Recognition of a Methylotenera antitoxin protein by a nanobody

The target was an antitoxin Xre/MbcA/ParS-like toxin-binding domain-containing protein from Methylotenera sp., possibly represented here by a single domain. Its binding site was largely helical, with one stretch near the start of the chain and another near the end. The binder was a 124-residue nanobody, numbered sequentially rather than by an antibody convention.

Target sequence: MPTEFESTIQFKQLRTLAVETFGSESKADQWLNTFHISLSGTPLSVAETSTGMIEVKKILNAIGYGGVA

Starting nanobody: DVQLVESGGGLVQPGGSLRLSCAYSGSGYRILIVDWYRQAPGKERELVAGIIFRSSGYADSTNYADSVKGRFTISRDSAKNTVYLQMNSLKPEDTAVYYCNALAARGIFAGEYWGQGTQVTVSS

A model of the two together, with the target as the first chain:
């Protein structure tokens, strides 16, 4: 069952950006649920706050621009 | 830096329409996402609609809050560096200050930018 956050417009937008960044839904979902030391949490959990959402999106931009994951 | 300037707010009767504009500028920046937020008195600012700028050959991705689906449409005109929010079938509950928000990048670095807000009042 998806969480309440996962049905929000904020999450749907984030996931769309992640899918675009990684080129697949599978890789995007895996990334969203994998612990990131720079975030001290998973991107999904960090994105539940407005400040965290912005930081997660900034990381996605950097991945897409630099080609690193 | 990126600058955002909203316009198009005003007073309208229930059932009416308004189109908000968010003009963006910033040499060397790539716009990634433009969102419209709104904040009614005593309430938290809420995301109303968003548009992800897709690169060549792809349609932009749009998302809407359930409360505005079917009534509001977000779009953009890149030649005019402007994002629009077309608001139809307006209700008193839509009364709020509407803010344009952008995530924009120069290379690997991205930043969040806000406009000043424009008042929308829906009243009999």
């Amino acid at each position: 069952m998806p969480t309440e956050f996962e049905s929000t417009i904020q999450f749907k937008q984030l996931r769309t950006l992640a899918v675009e960044t990684f080129g697949s839904e599978s890789k995007a979902d895996q990334w969203l649920n994998t612990f990131h030391i720079s975030l001290s949490g998973t991107p999904l959990s960090v994105a539940e706050t407005s400040t965290g959402m912005i930081e997660v999106k900034k990381i996605l931009n950097a991945i897409g621009y630099g080609g690193v994951a | 830096d990126v600058q955002l300037v909203e316009s198009g707010g005003g007073l309208v009767q229930p059932g009416g329409s308004l189109r908000l504009s968010c003009a963006y500028s910033g040499s060397g920046y790539r716009i990634l996402i433009v969102d419209w937020y709104r904040q009614a008195p005593g309430k938290e600012r809420e995301l109303v609609a968003g548009i992800i700028f897709r690169s060549s050959g792809y349609a932009d991705s749009t998302n809407y809050a359930d409360s505005v689906k079917g009534r509001f449409t977000i779009s953009r005109d890149s030649a005019k560096n402007t994002v629009y929010l077309q608001m139809n079938s307006l209700k008193p509950e839509d009364t709020a200050v509407y803010y344009c928000n952008a995530l924009a990048a120069r290379g690997i670095f991205a930043g969040e930018y806000w406009g000043q807000g424009t008042q929308v009042t829906v009243s009999s």

In the starting complex, the nanobody's CDR2, part of CDR1 and the framework faced the target stretch from I9 to E20. CDR3 and part of CDR1 faced the target stretch from I54 to Y65. All structures and mutational effects described here came from computation, not from experiment. Each variant was built on and compared with the template, the best design up to that point, and its mutations were carried forward only where stated.

1. With I52T, the predicted affinity of the binder for the target fell sharply. I52 in CDR2 had rested against target Q13, T16 and L17, and no reliable binding pose was found for the variant. Threonine is smaller and more polar, and the starting design may have depended on the nonpolar contact that it gave up.

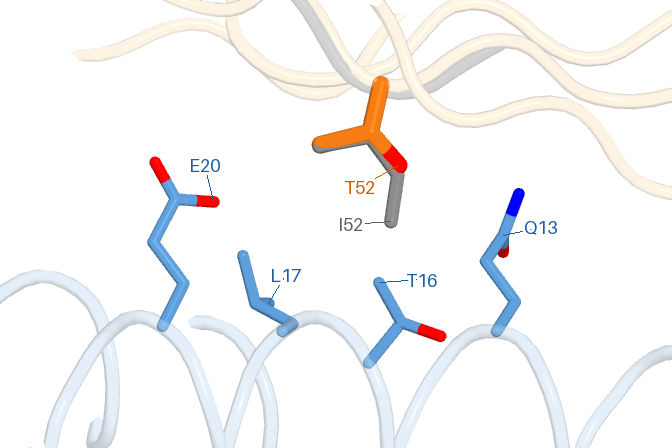
I52T overlaid on the earlier design's pose near target Q13, T16, L17 and E20, with the old side chain in gray, the new one in orange and target residues in blue. Here and below, any dashes link polar atoms that lie close in one sampled model; the text counts only contacts that most of the models share.

2. The A110L variant outperformed the template in predicted binding. Alanine at this CDR3 position had reached only target N61, whereas leucine also met K57 and K58, probably using the nonpolar stems of these lysines. In CDR1, I33 shifted from target K57 to L17, while R30 lost its hydrogen bond to target N61 and L32 its packing there. A110L entered the template.

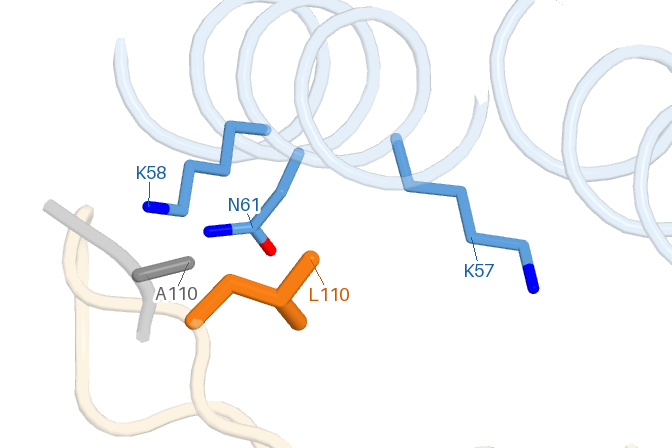
A110L with target K57, K58 and N61.

3. As a result of G50A, much predicted affinity was lost. G50 in CDR2 had only grazed target Q13, and alanine grazed both I9 and Q13. So small a change in contacts did not explain the loss, although the position may need glycine's compactness or backbone freedom.

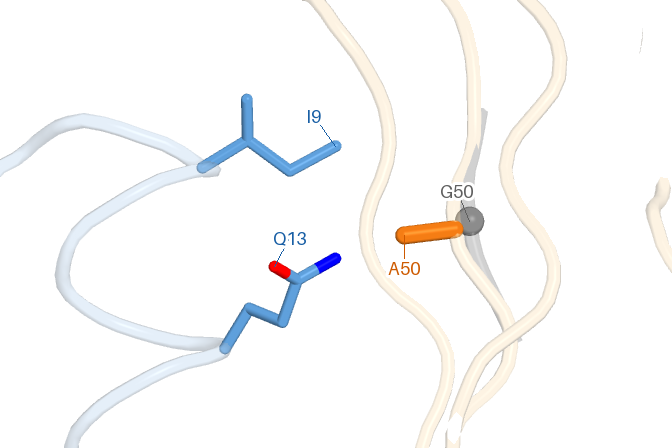
G50A with target I9 and Q13.

4. When G107V was introduced into the template, modelled binding was weakened. The CDR3 residue kept its backbone hydrogen bond to target N61 and even gained contact with Y65. The cost may instead have lain within the loop, since valine branches next to the backbone and restricts its shape.

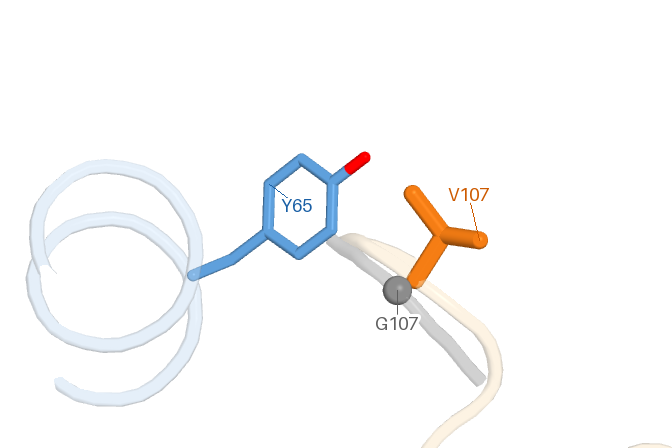
G107V with target Y65.

5. Together, V34M/A105I/I108P strongly disfavored predicted binding. V34 in CDR1 had made no persistent target contact, and A105 in CDR3 had just brushed target N61. I108 had formed a backbone hydrogen bond to target N61 and packed against A62 and Y65. The variant had no dependable pose, and the failure could not be assigned to one mutation.

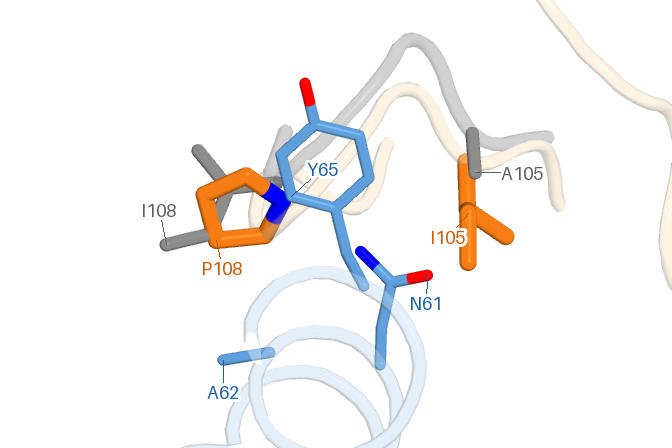
I108P and A105I overlaid on the earlier design's pose near target N61, A62 and Y65.

6. With D35N, computed affinity rose greatly. Both aspartate and asparagine at this CDR1 position formed a hydrogen bond to target Q13. The neutral amide has nearly the same shape, can donate as well as accept hydrogen bonds, and probably cost less to shield from water than the charged carboxylate. D35N was carried forward.

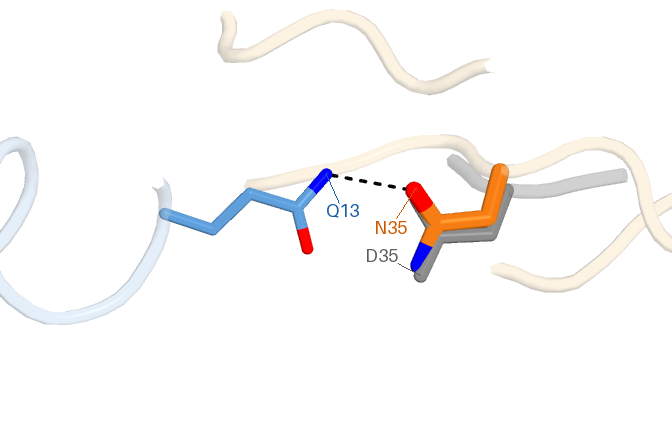
D35N with target Q13.

7. The I33L variant was predicted to perform like the template. I33 in CDR1 had touched target Q13 and L17, and leucine kept only Q13. Binder I52 picked up contact with L17, which may have compensated. The template retained isoleucine.

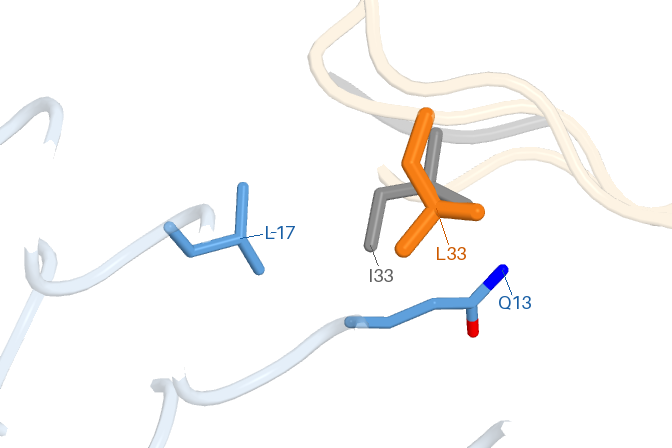
I33L with target Q13 and L17.

8. As a result of S55N/A105Q/E112Y, predicted affinity dropped steeply. S55 in CDR2 had been hydrogen-bonded to target E20 through both backbone and side chain. In CDR3, A105 and E112 had lain at the margins of target N61 and I54, respectively. All three replacements were larger, but without a trustworthy pose their effects could not be separated.

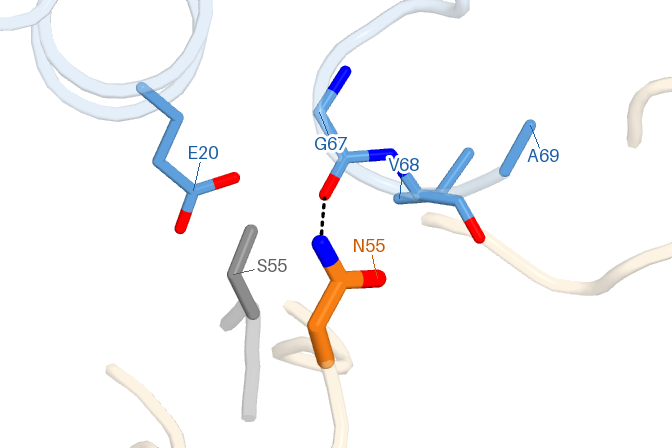
S55N with target E20, G67, V68 and A69.

9. When I33L/S55G/L110H was introduced, modelled binding was severely weakened, and no convincing pose emerged. I33L had been neutral alone, which cast suspicion on the other two. Glycine removed the hydroxyl that had bonded to target E20, and histidine put a polar ring where leucine had fitted against target K57, K58 and N61.

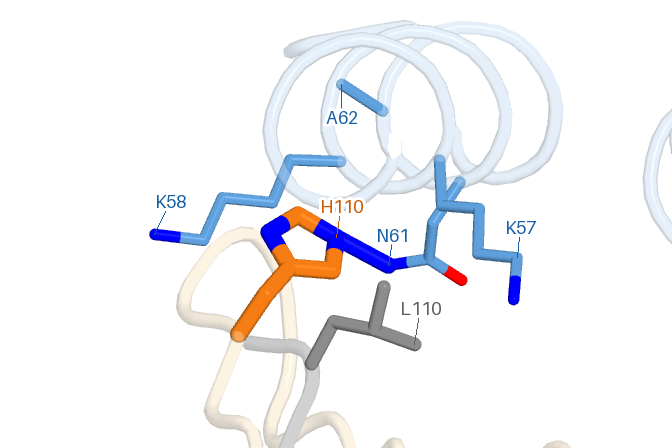
L110H with target K57, K58, N61 and A62.

10. R30H in CDR1 strongly disfavored computed binding. Arginine had made only glancing contact with target N61, and histidine made no lasting contact. Elsewhere, binder R54 lost its packing on target T16, and S55 lost both hydrogen bonds to target E20. The damage therefore seemed indirect, perhaps through a shift in how CDR2 was seated.

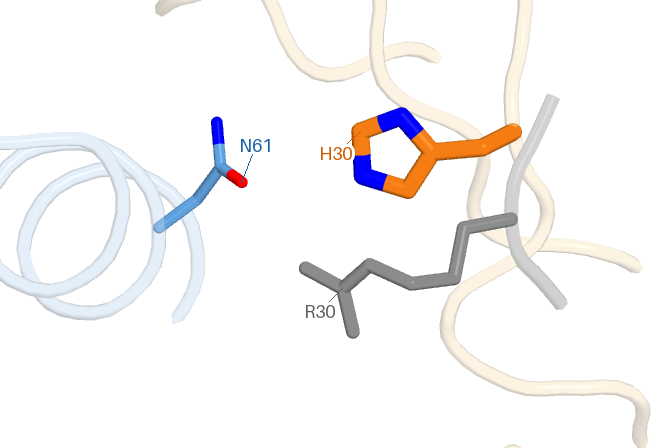
R30H with target N61.

11. With I108P/L110A/E112N, predicted affinity fell markedly. P108 kept a backbone hydrogen bond to target N61 but exchanged A62 for Y65, A110 no longer reached target K57 or K58, and N112 packed against target I54. CDR1 reverted to its starting contacts, while R54 left target T16 and S55 lost its backbone bond to target E20. Undoing the favorable A110L probably contributed, although the other mutations may also have mattered.

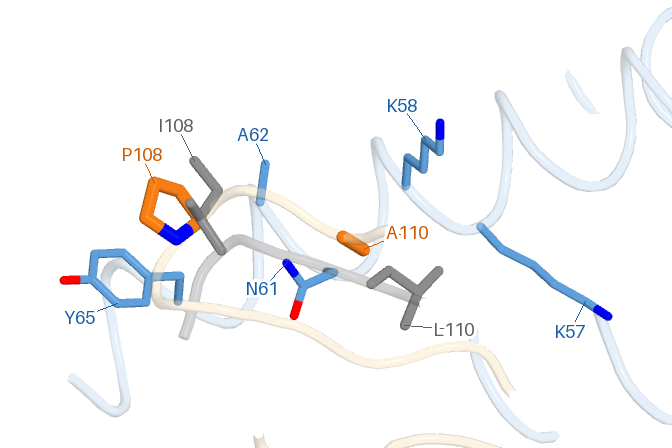
I108P and L110A with target K57, K58, N61, A62 and Y65.

12. The R30K variant matched the template in predicted binding and was not adopted. Like histidine, lysine made no lasting target contact, but this time the CDR2 contacts survived. A flexible, positively charged side chain thus seemed to matter more here than touching target N61.

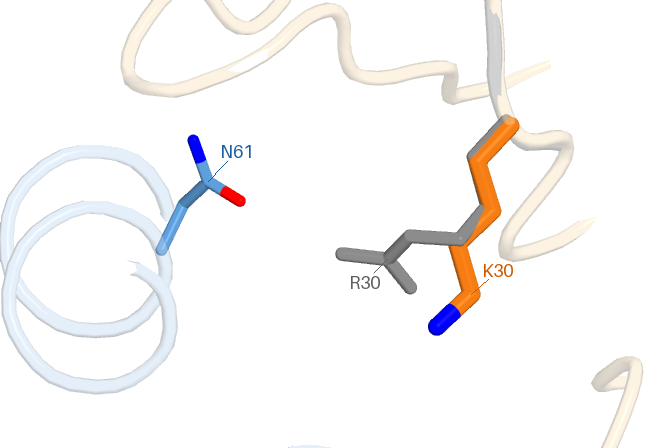
R30K with target N61.

13. As a result of G107K, computed affinity was neither gained nor lost, and glycine was kept. Like valine, lysine preserved the backbone bond to target N61 and added contact with Y65. Framework K69 also came near the like charge of target K12. The contrast with valine suggested that an unbranched side chain suited this position better than a branched one.

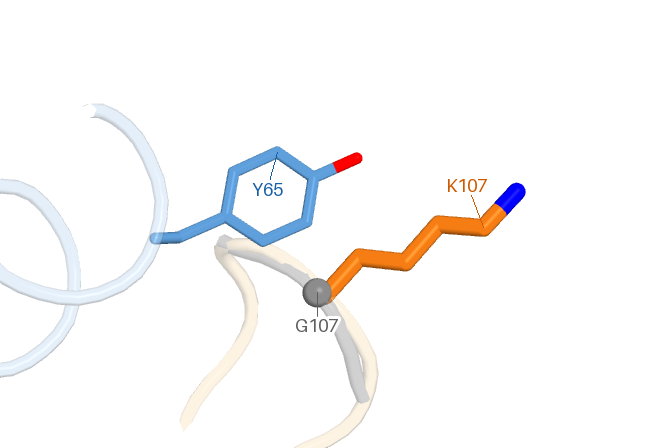
G107K with target Y65.

14. When I52T/S55R/I108L was introduced, predicted binding improved. T52 kept contact with target T16 but not Q13. R55 preserved the backbone bond to target E20 and replaced serine's side-chain hydrogen bond with a salt bridge. L108 held target N61 and A62 and added Y65, while framework N63 gained contact with target K12. I52T had been very harmful in the starting design, so the accompanying or earlier mutations presumably compensated for it. None could be credited individually, and all three entered the template.

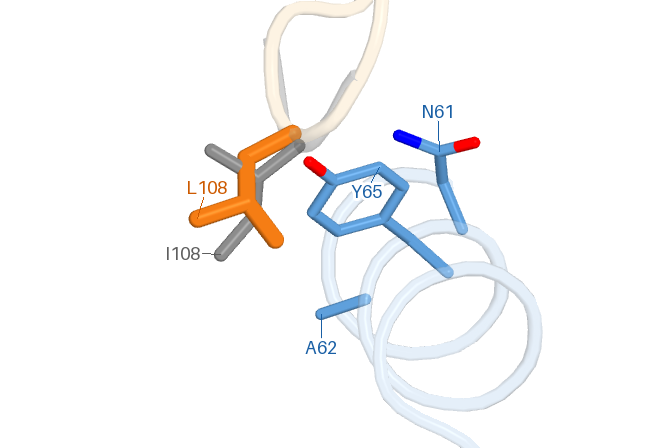
I108L with target N61, A62 and Y65.

15. L103P in CDR3 heavily disfavored modelled binding. Leucine had lain against target K57, whereas proline made no stable target contact, and added packing of binder R55 on target E20 did not make up for it. Proline may also have distorted the backbone at the base of the loop.

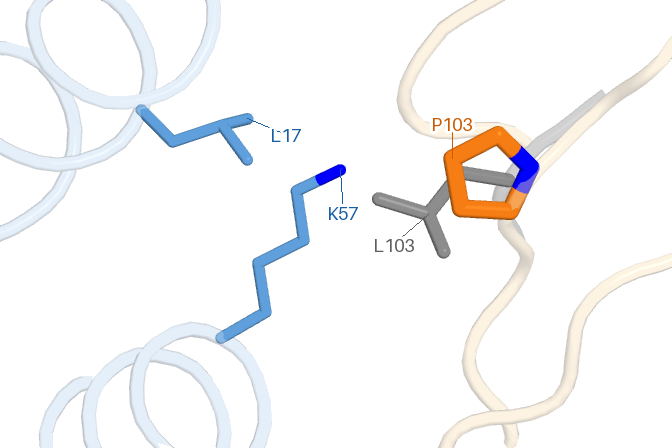
L103P with target L17 and K57.

16. With T52V, predicted affinity stayed about where it was, and threonine was retained. Valine, similar in shape but nonpolar, kept contact with target T16 and restored that with Q13. In this template, neither the hydroxyl nor the extra contact appeared decisive.

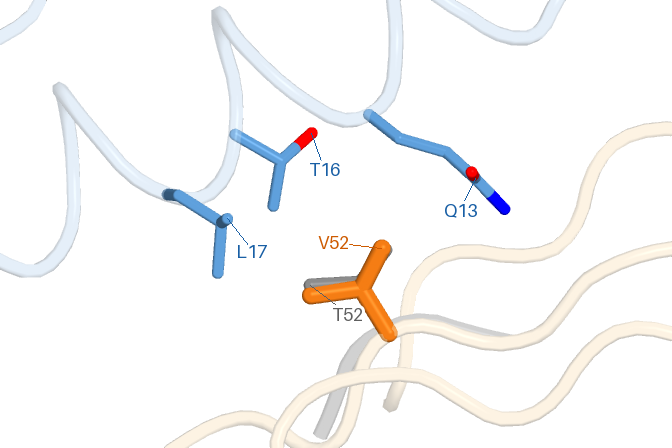
T52V with target Q13, T16 and L17.

17. The N35L/R54W/L108W variant fell far short of the template in predicted binding and gave no reliable pose. Leucine could not reproduce the hydrogen bond from N35 to target Q13, and tryptophan could not replace the salt bridge from R54 to target E20. W108 also demanded more room beside target A62 and Y65. Any of these could have been responsible.

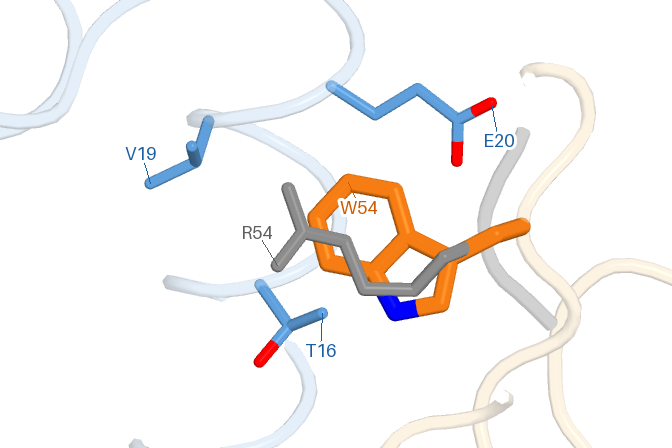
R54W with target T16, V19 and E20.

18. As a result of G50H/T52N/G107Y, computed affinity was greatly reduced. New contacts did form: H50 packed against target I9 and Q13, N52 bonded to the backbone of target Q13, and Y107 met target Y65. However, the backbone hydrogen bonds from R55 to target E20 and from L108 to target N61 disappeared. Given the result for G50A, histidine at position 50 was a plausible but unproven cause.

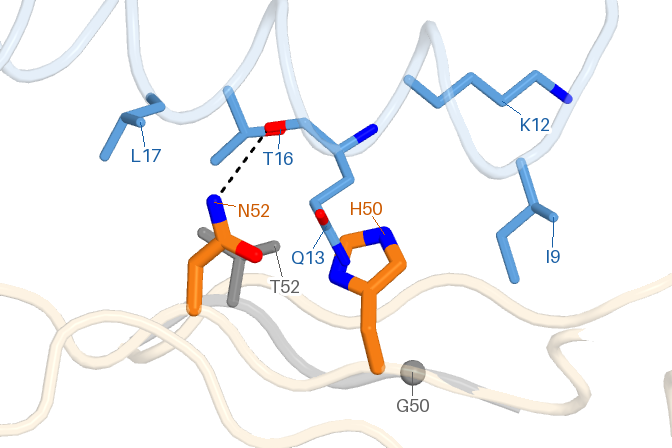
T52N and G50H with target I9, K12, Q13, T16 and L17.

19. When I51L was introduced into the template, predicted binding was left essentially unchanged. Either side chain at this CDR2 position only skimmed target Q13, consistent with a minor role in recognition. The mutation was not retained.

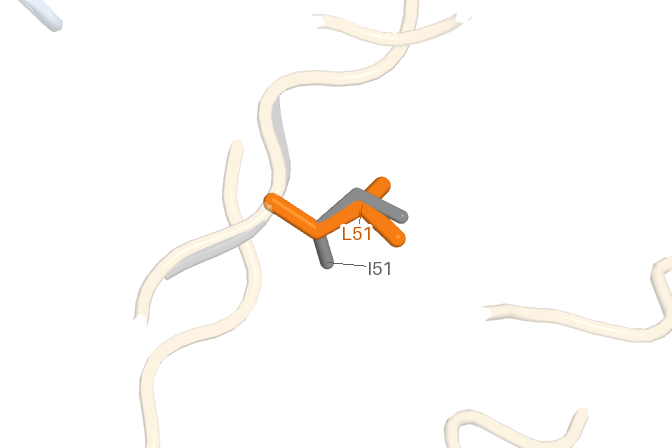
Close-up of I51L, with no target residue near enough to be drawn.

The best design overall was variant 14, which carried D35N/I52T/S55R/I108L/A110L. It was predicted to bind far better than the starting nanobody, and its interface was modelled with confidence.

Final nanobody: DVQLVESGGGLVQPGGSLRLSCAYSGSGYRILIVNWYRQAPGKERELVAGITFRRSGYADSTNYADSVKGRFTISRDSAKNTVYLQMNSLKPEDTAVYYCNALAARGLFLGEYWGQGTQVTVSS

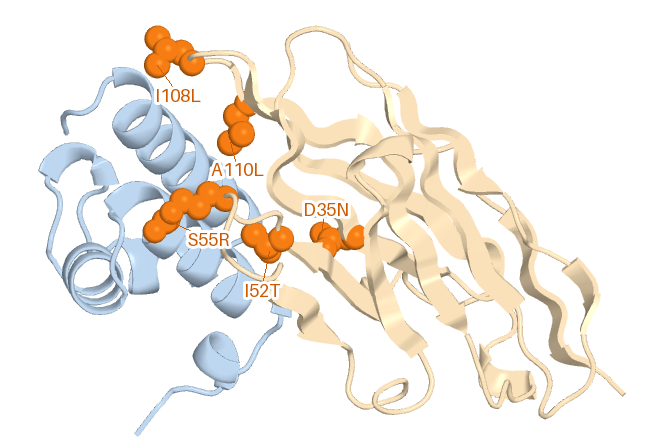
The whole final complex, with the target in pale blue, the binder in pale orange and the side chains that differ from the start as orange spheres.

The predictions favored a binder that engaged both helical stretches. On the first, target Q13 was best served by a neutral hydrogen-bonding amide at binder position 35. Target E20 was paired with arginines at 54 and 55, although neither was tested alone. Binder I33, L47, T52 and N63 supplied the surrounding packing, with leucine an acceptable alternative at 33 and valine at 52. On the second stretch, the predictions favored leucines at binder positions 103 and 110 against target K57 and K58. The backbone of binder residues 107 and 108 bonded to target N61, and an aliphatic side chain at 108 covered target A62 and Y65.

The predictions argued against replacing binder G50, and against aspartate at 35, histidine at 30, proline at 103 and valine at 107. Shortening I52 was tolerated only in the company of other mutations. Added contacts were not enough in themselves, and every variant seen to lose a backbone hydrogen bond to target E20 or N61 was predicted to bind far worse.